# Designing a minibinder for a bacterial isomerase

A site that mixes charged side chains, exposed backbone and hydrophobic patches poses a chemical problem: a binder must cover the oily surfaces without stranding polar groups away from water. Here that site belongs to bacterial 1-(5-phosphoribosyl)-5-[(5-phosphoribosylamino)methylideneamino] imidazole-4-carboxamide isomerase.

Target sequence: MVIYPAIDIRNGKCVRLLQGRAEDETVYADDPAEMARRWVGEGAQWLHVVDLDGAFEGAPRNTEALARICAASPVPVQTGGGLRTDTDLERVFAAGAARAVLGTRAAERPEDLAPLAARFGGDRLALGLDARDGKVRTRGWVGTCDADAPELARRAAEAGVGTLVYTDISRDGMMRGVNVDAMERMCRAVDCGVIASGGVSTADDVRALAALGCANLVGAIVGKALYEETVTLCGMRAAAGEP

Starting 77-residue minibinder: MLNYDLSSNKEVFFAYVNYLAAKKEGDTIVEDYLEENGMSVEEAKERAREAIIEVGREDLLEAFDEDPDELISIKRY

The predicted pose of the binder on its target:
Amino acid sequence: MVIYPAIDIRNGKCVRLLQGRAEDETVYADDPAEMARRWVGEGAQWLHVVDLDGAFEGAPRNTEALARICAASPVPVQTGGGLRTDTDLERVFAAGAARAVLGTRAAERPEDLAPLAARFGGDRLALGLDARDGKVRTRGWVGTCDADAPELARRAAEAGVGTLVYTDISRDGMMRGVNVDAMERMCRAVDCGVIASGGVSTADDVRALAALGCANLVGAIVGKALYEETVTLCGMRAAAGEP
Amino acid sequence: MLNYDLSSNKEVFFAYVNYLAAKKEGDTIVEDYLEENGMSVEEAKERAREAIIEVGREDLLEAFDEDPDELISIKRY
Repeated sequence: MVIYPAIDIRNGKCVRLLQGRAEDETVYADDPAEMARRWVGEGAQWLHVVDLDGAFEGAPRNTEALARICAASPVPVQTGGGLRTDTDLERVFAAGAARAVLGTRAAERPEDLAPLAARFGGDRLALGLDARDGKVRTRGWVGTCDADAPELARRAAEAGVGTLVYTDISRDGMMRGVNVDAMERMCRAVDCGVIASGGVSTADDVRALAALGCANLVGAIVGKALYEETVTLCGMRAAAGEP
Repeated sequence: MLNYDLSSNKEVFFAYVNYLAAKKEGDTIVEDYLEENGMSVEEAKERAREAIIEVGREDLLEAFDEDPDELISIKRY
């Protein structure tokens, strides 16, 4: 399984939305391409890039910074943050992204996924699902209800989407460990690749994920722990069984 | 150290999201920062809500009002 170092972009800079006395939101680099070079230099095989301004505003806001990251990175980059339209996807692919992560749009309009996968290729798309107890809150229809995350993920995989980024939202941004049981249940429910997210903070978390023996558990996203230097990328890659 | 432009509703939105994350861990650093700069948590919440409406993201309002974990996680996609 592959470790995905996370790069969060706000106002064109690499940041973390953290809490703690010395470790609140910190500008780690004025040019996010420097963080990309660091993670690549430490052996990253993929980067996970989030446009925080785009996620909030519902449209890409940092494609220039994304382009600098992709130009600095000999390894593939996946990116998300406010990607809603075919034009949004065209912009991030033109910037050099290998894969686009769709969140809110996919959860609310899953019927759109097959046309997108047909147009852009299923290996260029990921579905981002944020769940608590296997449920995703749906919006923009008659009433609000909790949707079954495995069911949405199966629909995406059947539509041709090649990758799922699955987050336990109770653990996101926290150093409380990954929800291994939730990741196992999702990996057994879908045929696409699964990237674990939320609370992946120690080499033991990564070893627990690797020990599941799920062939479709293809990666884990790591953020806070790498930036706070409580783990090394080398140590996390070793725990994942990366060459 | 915290460095938000509290004259900007968008910046207050990100400060409020960070407050929610800090609160889950029992950490008052964001709340103390807001108070030190003349802004209550209640005022930050109202400003963050205004920011959501200003950018046309009314789809976020239910999470904003009822599900802080989902609001914290919006930054992923």

All structures and binding outcomes here are computed, not measured. Each variant is made from, and compared with, the baseline, meaning the best design so far. Substitutions are always in the binder.

## 1. Glu11→Leu and Ala21→Ile

Up, down, or flat: where does binding go after Glu11→Leu and Ala21→Ile?

Result: Down, in the prediction. Both sit in helix 1, where Glu11 forms a salt bridge with target Arg10 and a hydrogen bond with target Asn11, while Ala21 only grazes target Gln19. Losing the charge pair may hurt, but the variant cannot be placed reliably, and neither substitution is isolated. The starting design remains the baseline.

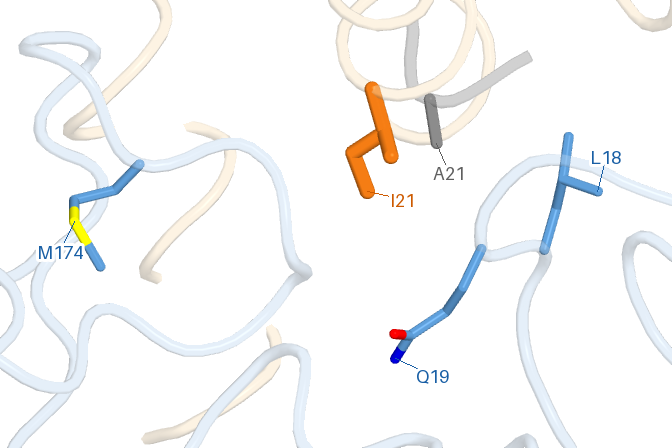
Ala21→Ile near target Leu18, Gln19 and Met174, with the old side chain gray, the new one orange and target residues blue. These views use one predicted model apiece and draw its polar contacts as dashes; the discussion ignores those that don't recur across predictions.

## 2. Asp59→Thr

Is Asp59→Thr a good idea or a bad idea for binding?

Result: A bad idea; predicted binding drops sharply. In helix 4, Asp59 hydrogen-bonds through its backbone to target Arg139 and lies near the like-charged target Glu108. Removing that repulsion might seem helpful, yet no dependable pose emerges. The contacts do not explain the loss.

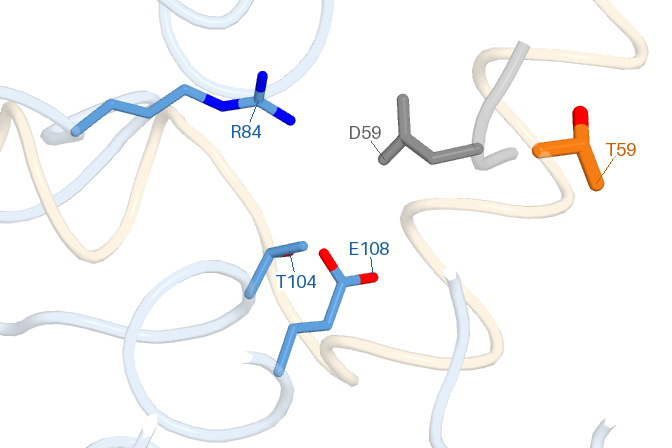
Asp59→Thr laid onto the earlier pose, near target Arg84, Thr104 and Glu108.

## 3. Ile29→Lys

Would Ile29→Lys be a step backward?

Result: No, the prediction is more like standing still. Ile29 in helix 2 rests against target Gly20 and Arg21, whereas lysine hydrogen-bonds to that glycine's backbone. Elsewhere, binder Asp69 loses its salt bridge to target Arg132, so gains and losses may cancel.

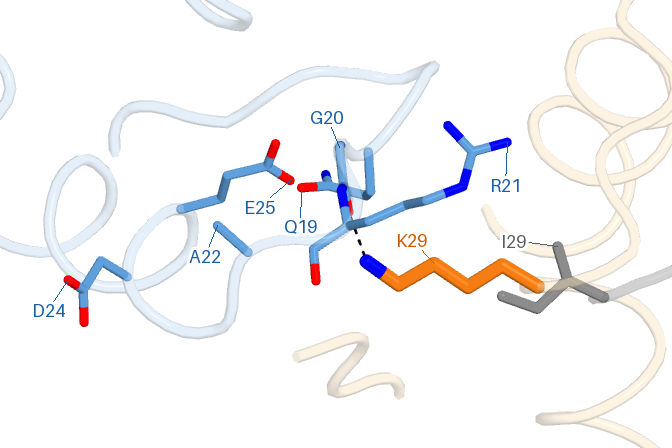
Ile29→Lys beside target Gly20 and Arg21.

## 4. Asp27→Ser

Is binding up, down, or flat after Asp27→Ser?

Result: Flat, as modelled. This loop position gives up its hydrogen bond to the backbone of target Gly20, and serine finds no lasting partner. Binder Asn18 and Ala21 gain contacts with target Leu17 and Leu18, respectively, perhaps compensating.

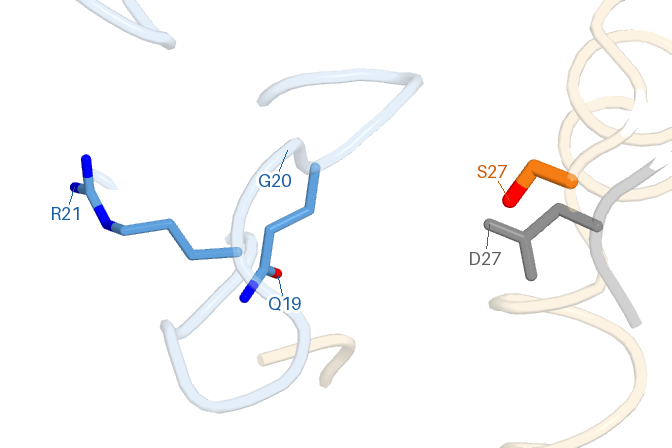
Asp27→Ser beside target Gln19, Gly20 and Arg21.

## 5. Asn18→Asp and Val55→Lys

Good idea or bad idea: Asn18→Asp with Val55→Lys?

Result: A good idea; predicted affinity rises greatly. In helix 3, Lys55 keeps valine's packing against target Phe56 and Glu57 and adds a salt bridge to that glutamate. Its long carbon chain and charged tip plausibly suit this oily and acidic pair. Asp18 in helix 1 has no stable contact.

The pose also shifts, and binder Lys24 gains hydrogen bonds to the target backbone at Gly173 and Met175. Neither substitution can take sole credit, and both enter the baseline.

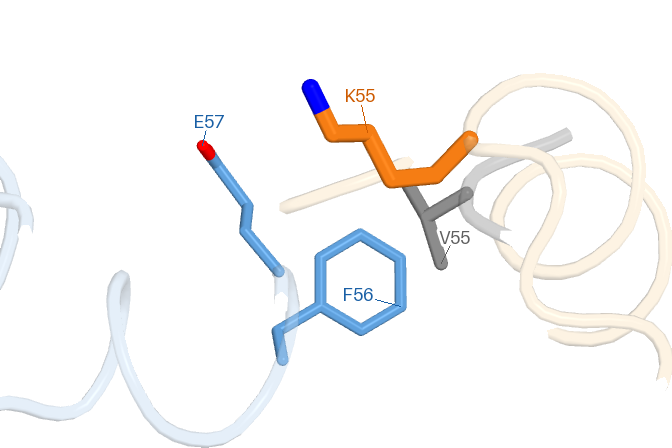
Val55→Lys beside target Phe56 and Glu57.

## 6. Tyr77→Phe

Would Tyr77→Phe set this binder back?

Result: Yes, modelled binding worsens greatly. The binder's last residue, Tyr77, nestles among target Val101, Gly103, Gly128 and their neighbors, hydrogen-bonding to target Thr167 and the backbones of target Leu129 and Val165. Phenylalanine lacks only the hydroxyl, yet yields no trustworthy pose. This pocket seems to need a polar partner.

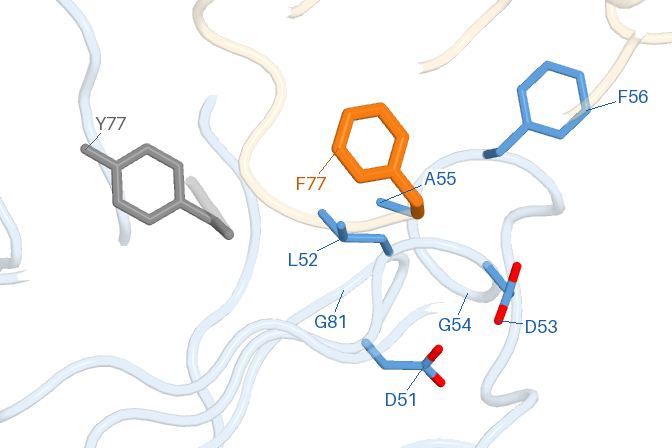
Tyr77→Phe laid onto the earlier pose, with target Leu52, Phe56 and Gly81.

## 7. Ala51→Val and Lys55→Arg

After Ala51→Val and Lys55→Arg, is binding up, down, or flat?

Result: Far down, by prediction. Both new helix 3 side chains lean on target Phe56 and Trp141, but the salt bridge to target Glu57 disappears. The binder moves, and its Lys24 loses the bonds to target Gly173 and Met175. Added bulk at either position may force a poorer fit.

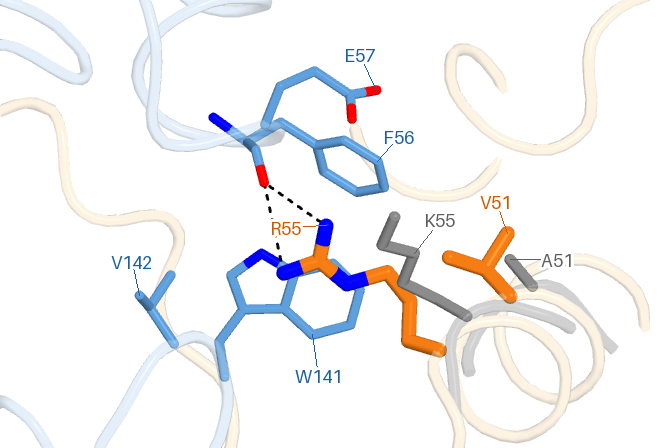
Lys55→Arg and Ala51→Val near target Phe56, Glu57 and Trp141, with the old binder laid onto the new pose.

## 8. Tyr77→Thr

Is Tyr77→Thr good or bad for binding?

Result: Bad; computed binding drops. Threonine touches target Gly103 and makes a backbone hydrogen bond with target Gly82. It has a hydroxyl, but is probably too short to fill the pocket or reach tyrosine's polar partners.

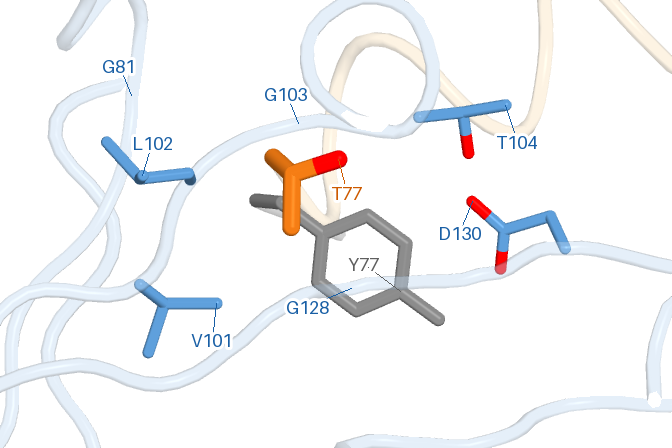
Tyr77→Thr among target Val101, Gly103 and Gly128.

## 9. Glu70→Gln and Tyr77→His

Would Glu70→Gln with Tyr77→His be a step backward?

Result: No, predicted binding stays about level. Histidine keeps the backbone bond to target Gly81, lies against target Gly128 and Val165, and hydrogen-bonds to target Asp130, suggesting that another polar ring can serve. In helix 5, Gln70 trades salt bridges with target Arg105 and Arg139 for contact with target Val142, so those bridges may be dispensable. Neither substitution is kept.

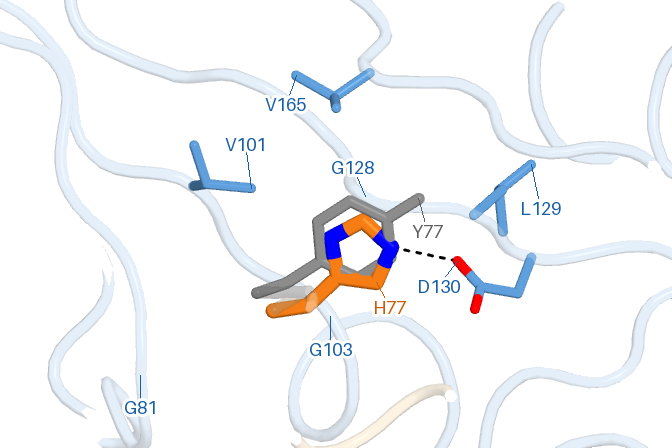
Tyr77→His among target Gly128, Asp130 and Val165.

## 10. Asn3→Phe and Ala51→Ser

Up, down, or flat: how does binding respond to Asn3→Phe and Ala51→Ser?

Result: Flat, as computed. Binder loop position 3 bonds to target Arg10 through its backbone, which may explain why a different side chain is tolerated. Ser51 makes fuller contact with target Phe56 without evident benefit, and the baseline stands.

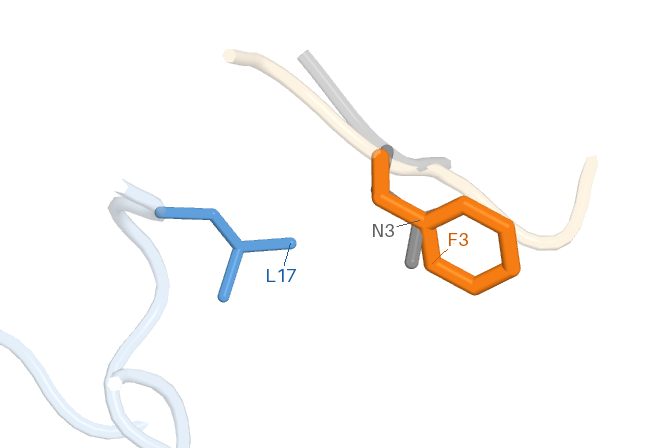
Asn3→Phe beside target Leu17.

## 11. Phe14→Tyr and Gly26→Tyr

Are Phe14→Tyr and Gly26→Tyr together a good idea or a bad one?

Result: A bad one; expected binding falls steeply. Phe14 in helix 1 presses against target Arg10, Leu52 and Phe56, while the binder's loop residue Gly26 just brushes target Met174. A buried hydroxyl or a strained loop could be responsible, but without a reliable pose both remain guesses.

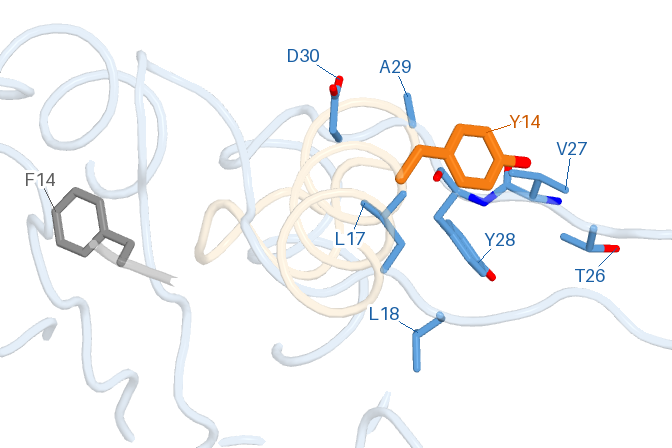
Phe14→Tyr laid onto the earlier pose, with target Leu17, Tyr28 and Asp30.

## 12. Lys55→Val and Lys75→Tyr

Would the binder lose ground with Lys55→Val and Lys75→Tyr?

Result: Yes, predicted binding worsens. Val55 still touches target Phe56 and Glu57 but cannot form the salt bridge, while Tyr75 in helix 5 contacts target Leu52 as lysine does. This supports a role for the charge at binder position 55, though the paired substitution prevents certainty.

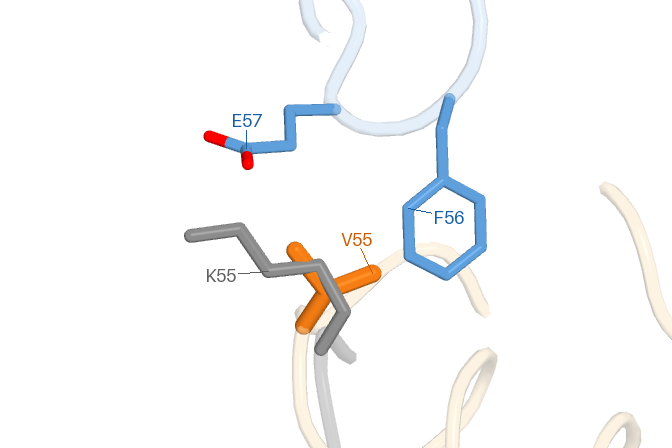
Lys55→Val beside target Phe56 and Glu57.

## 13. Ala21→Glu and Lys75→Phe

Does binding go up, go down, or stay flat with Ala21→Glu and Lys75→Phe?

Result: Up, in the model. Binder position 75 switches from target Leu52 to target Ala55 and Phe56, a hydrophobic surface suited to a phenyl ring, and binder Ser73 gains a hydrogen bond to target Thr104. Binder position 21 has no persistent contact before or after, making Phe75 the likelier, though unproven, contributor. Both substitutions join the baseline.

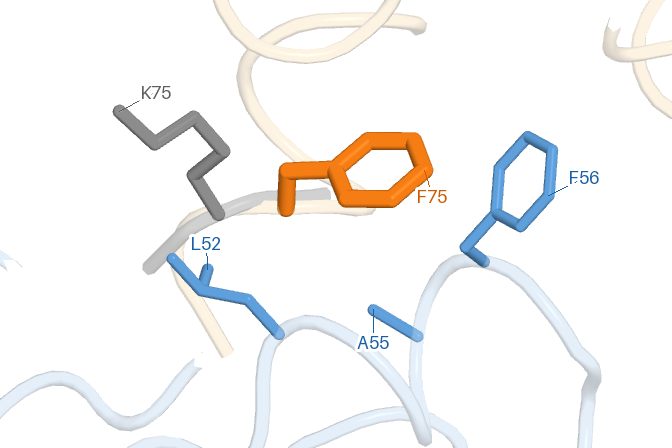
Lys75→Phe near target Leu52, Ala55 and Phe56.

## 14. Ile52→Val and Glu70→Asp

Good idea or bad idea for binding: Ile52→Val plus Glu70→Asp?

Result: A bad idea; modelled binding drops sharply. In helix 3, either side chain at position 52 only skims target Phe56. The shorter Asp70 loses the salt bridges to target Arg105 and Arg139, and the pose changes. Since variant 9 tolerates losing those bridges, they alone probably do not explain the fall.

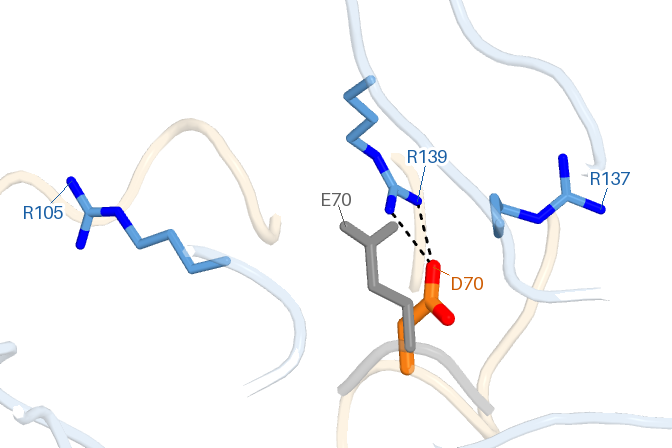
Glu70→Asp near target Arg105, Arg137 and Arg139.

## 15. Phe13→Leu

Would Phe13→Leu be a step backward?

Result: No, it is a predicted step forward. Leucine in helix 1 keeps the contact with target Phe56. Elsewhere, binder Met1 and Asn3 gain backbone-to-backbone hydrogen bonds with target Leu17 and Val15, although binder Lys10 loses its salt bridge to target Glu57. The smaller side chain may let the binder's N-terminus settle more closely. Leu13 is carried forward.

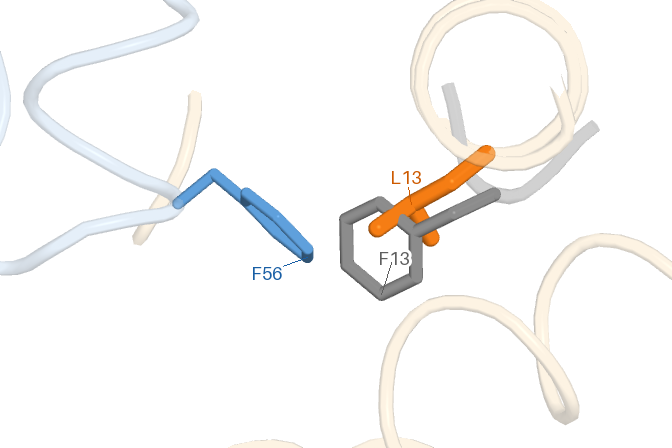
Phe13→Leu beside target Phe56.

## 16. Phe75→Asn

Up, down, or flat: what happens to binding after Phe75→Asn?

Result: Far down, as predicted. Packing against target Ala55 and Phe56 gives way to a backbone bond with target Arg139. The binder repositions, and its Phe14 leaves target Leu52. A small amide is probably poor cover for this hydrophobic patch.

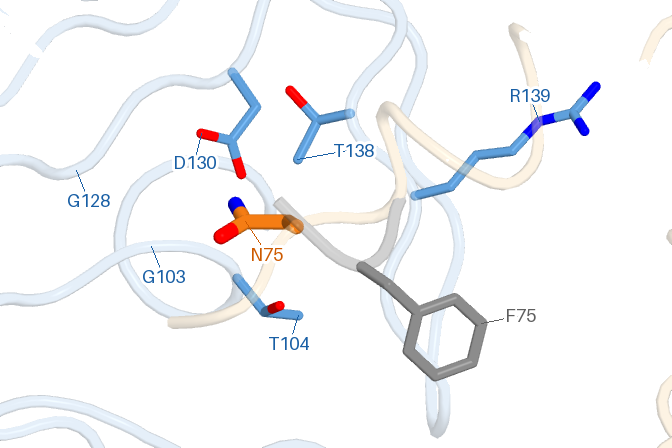
Phe75→Asn near target Thr104, Asp130 and Arg139, with the old binder laid onto the new pose.

## 17. Glu70→Arg and Tyr77→Glu

Is Glu70→Arg with Tyr77→Glu a good idea or a bad idea?

Result: A bad idea; computed binding weakens. Arg70 forfeits the salt bridges to target Arg105 and Arg139. Glu77 hydrogen-bonds to target Thr104, but loses most of tyrosine's packing and brings negative charge near target Asp130. Either mismatch could contribute, and neither substitution is kept.

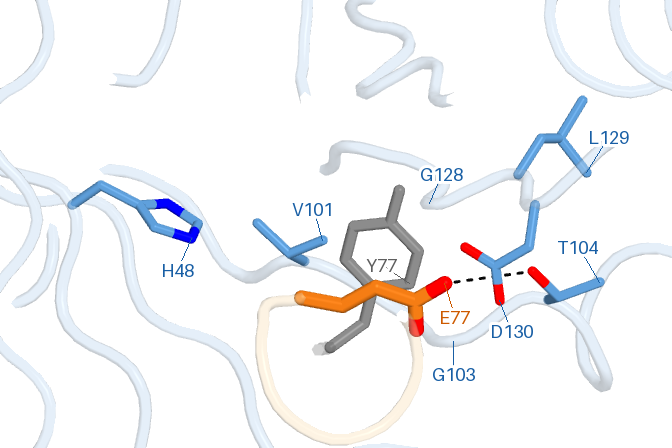
Tyr77→Glu among target Thr104, Gly128 and Asp130.

## What this target wants from a binder

The best design is variant 15, carrying Phe13→Leu, Asn18→Asp, Ala21→Glu, Val55→Lys and Lys75→Phe. It is predicted to bind far better than the start, with a confidently modelled interface.

Final sequence: MLNYDLSSNKEVLFAYVDYLEAKKEGDTIVEDYLEENGMSVEEAKERAREAIIEKGREDLLEAFDEDPDELISIFRY

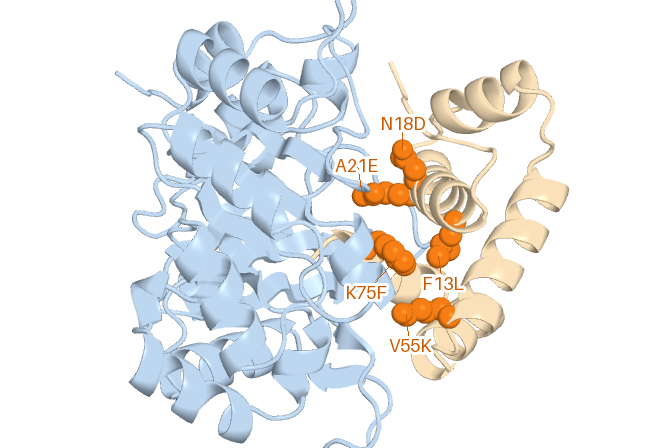
The final complex, with the target pale blue, the binder pale orange and side chains that differ from the start as orange spheres.

The predictions favor hydrophobic cover around target Phe56, supplied by binder Leu13, Phe14, Leu60 and Phe75. At binder position 77 they favor a ring that can hydrogen-bond: tyrosine, or possibly histidine.

Complementary charges surround these anchors. Binder Lys55 pairs with target Glu57, binder Glu11 with target Arg10, and binder Glu70 with target Arg105 and Arg139. In the final model, binder Asp18 also pairs with target Arg16, while binder positions 1, 3 and 24 add backbone hydrogen bonds.

The predictions disfavor phenylalanine or threonine at binder position 77, asparagine at 75 and threonine at 59. Binder Leu11, Tyr14, Arg55, Asp70, Arg70 and Glu77 also warrant caution, though each appears only alongside another substitution.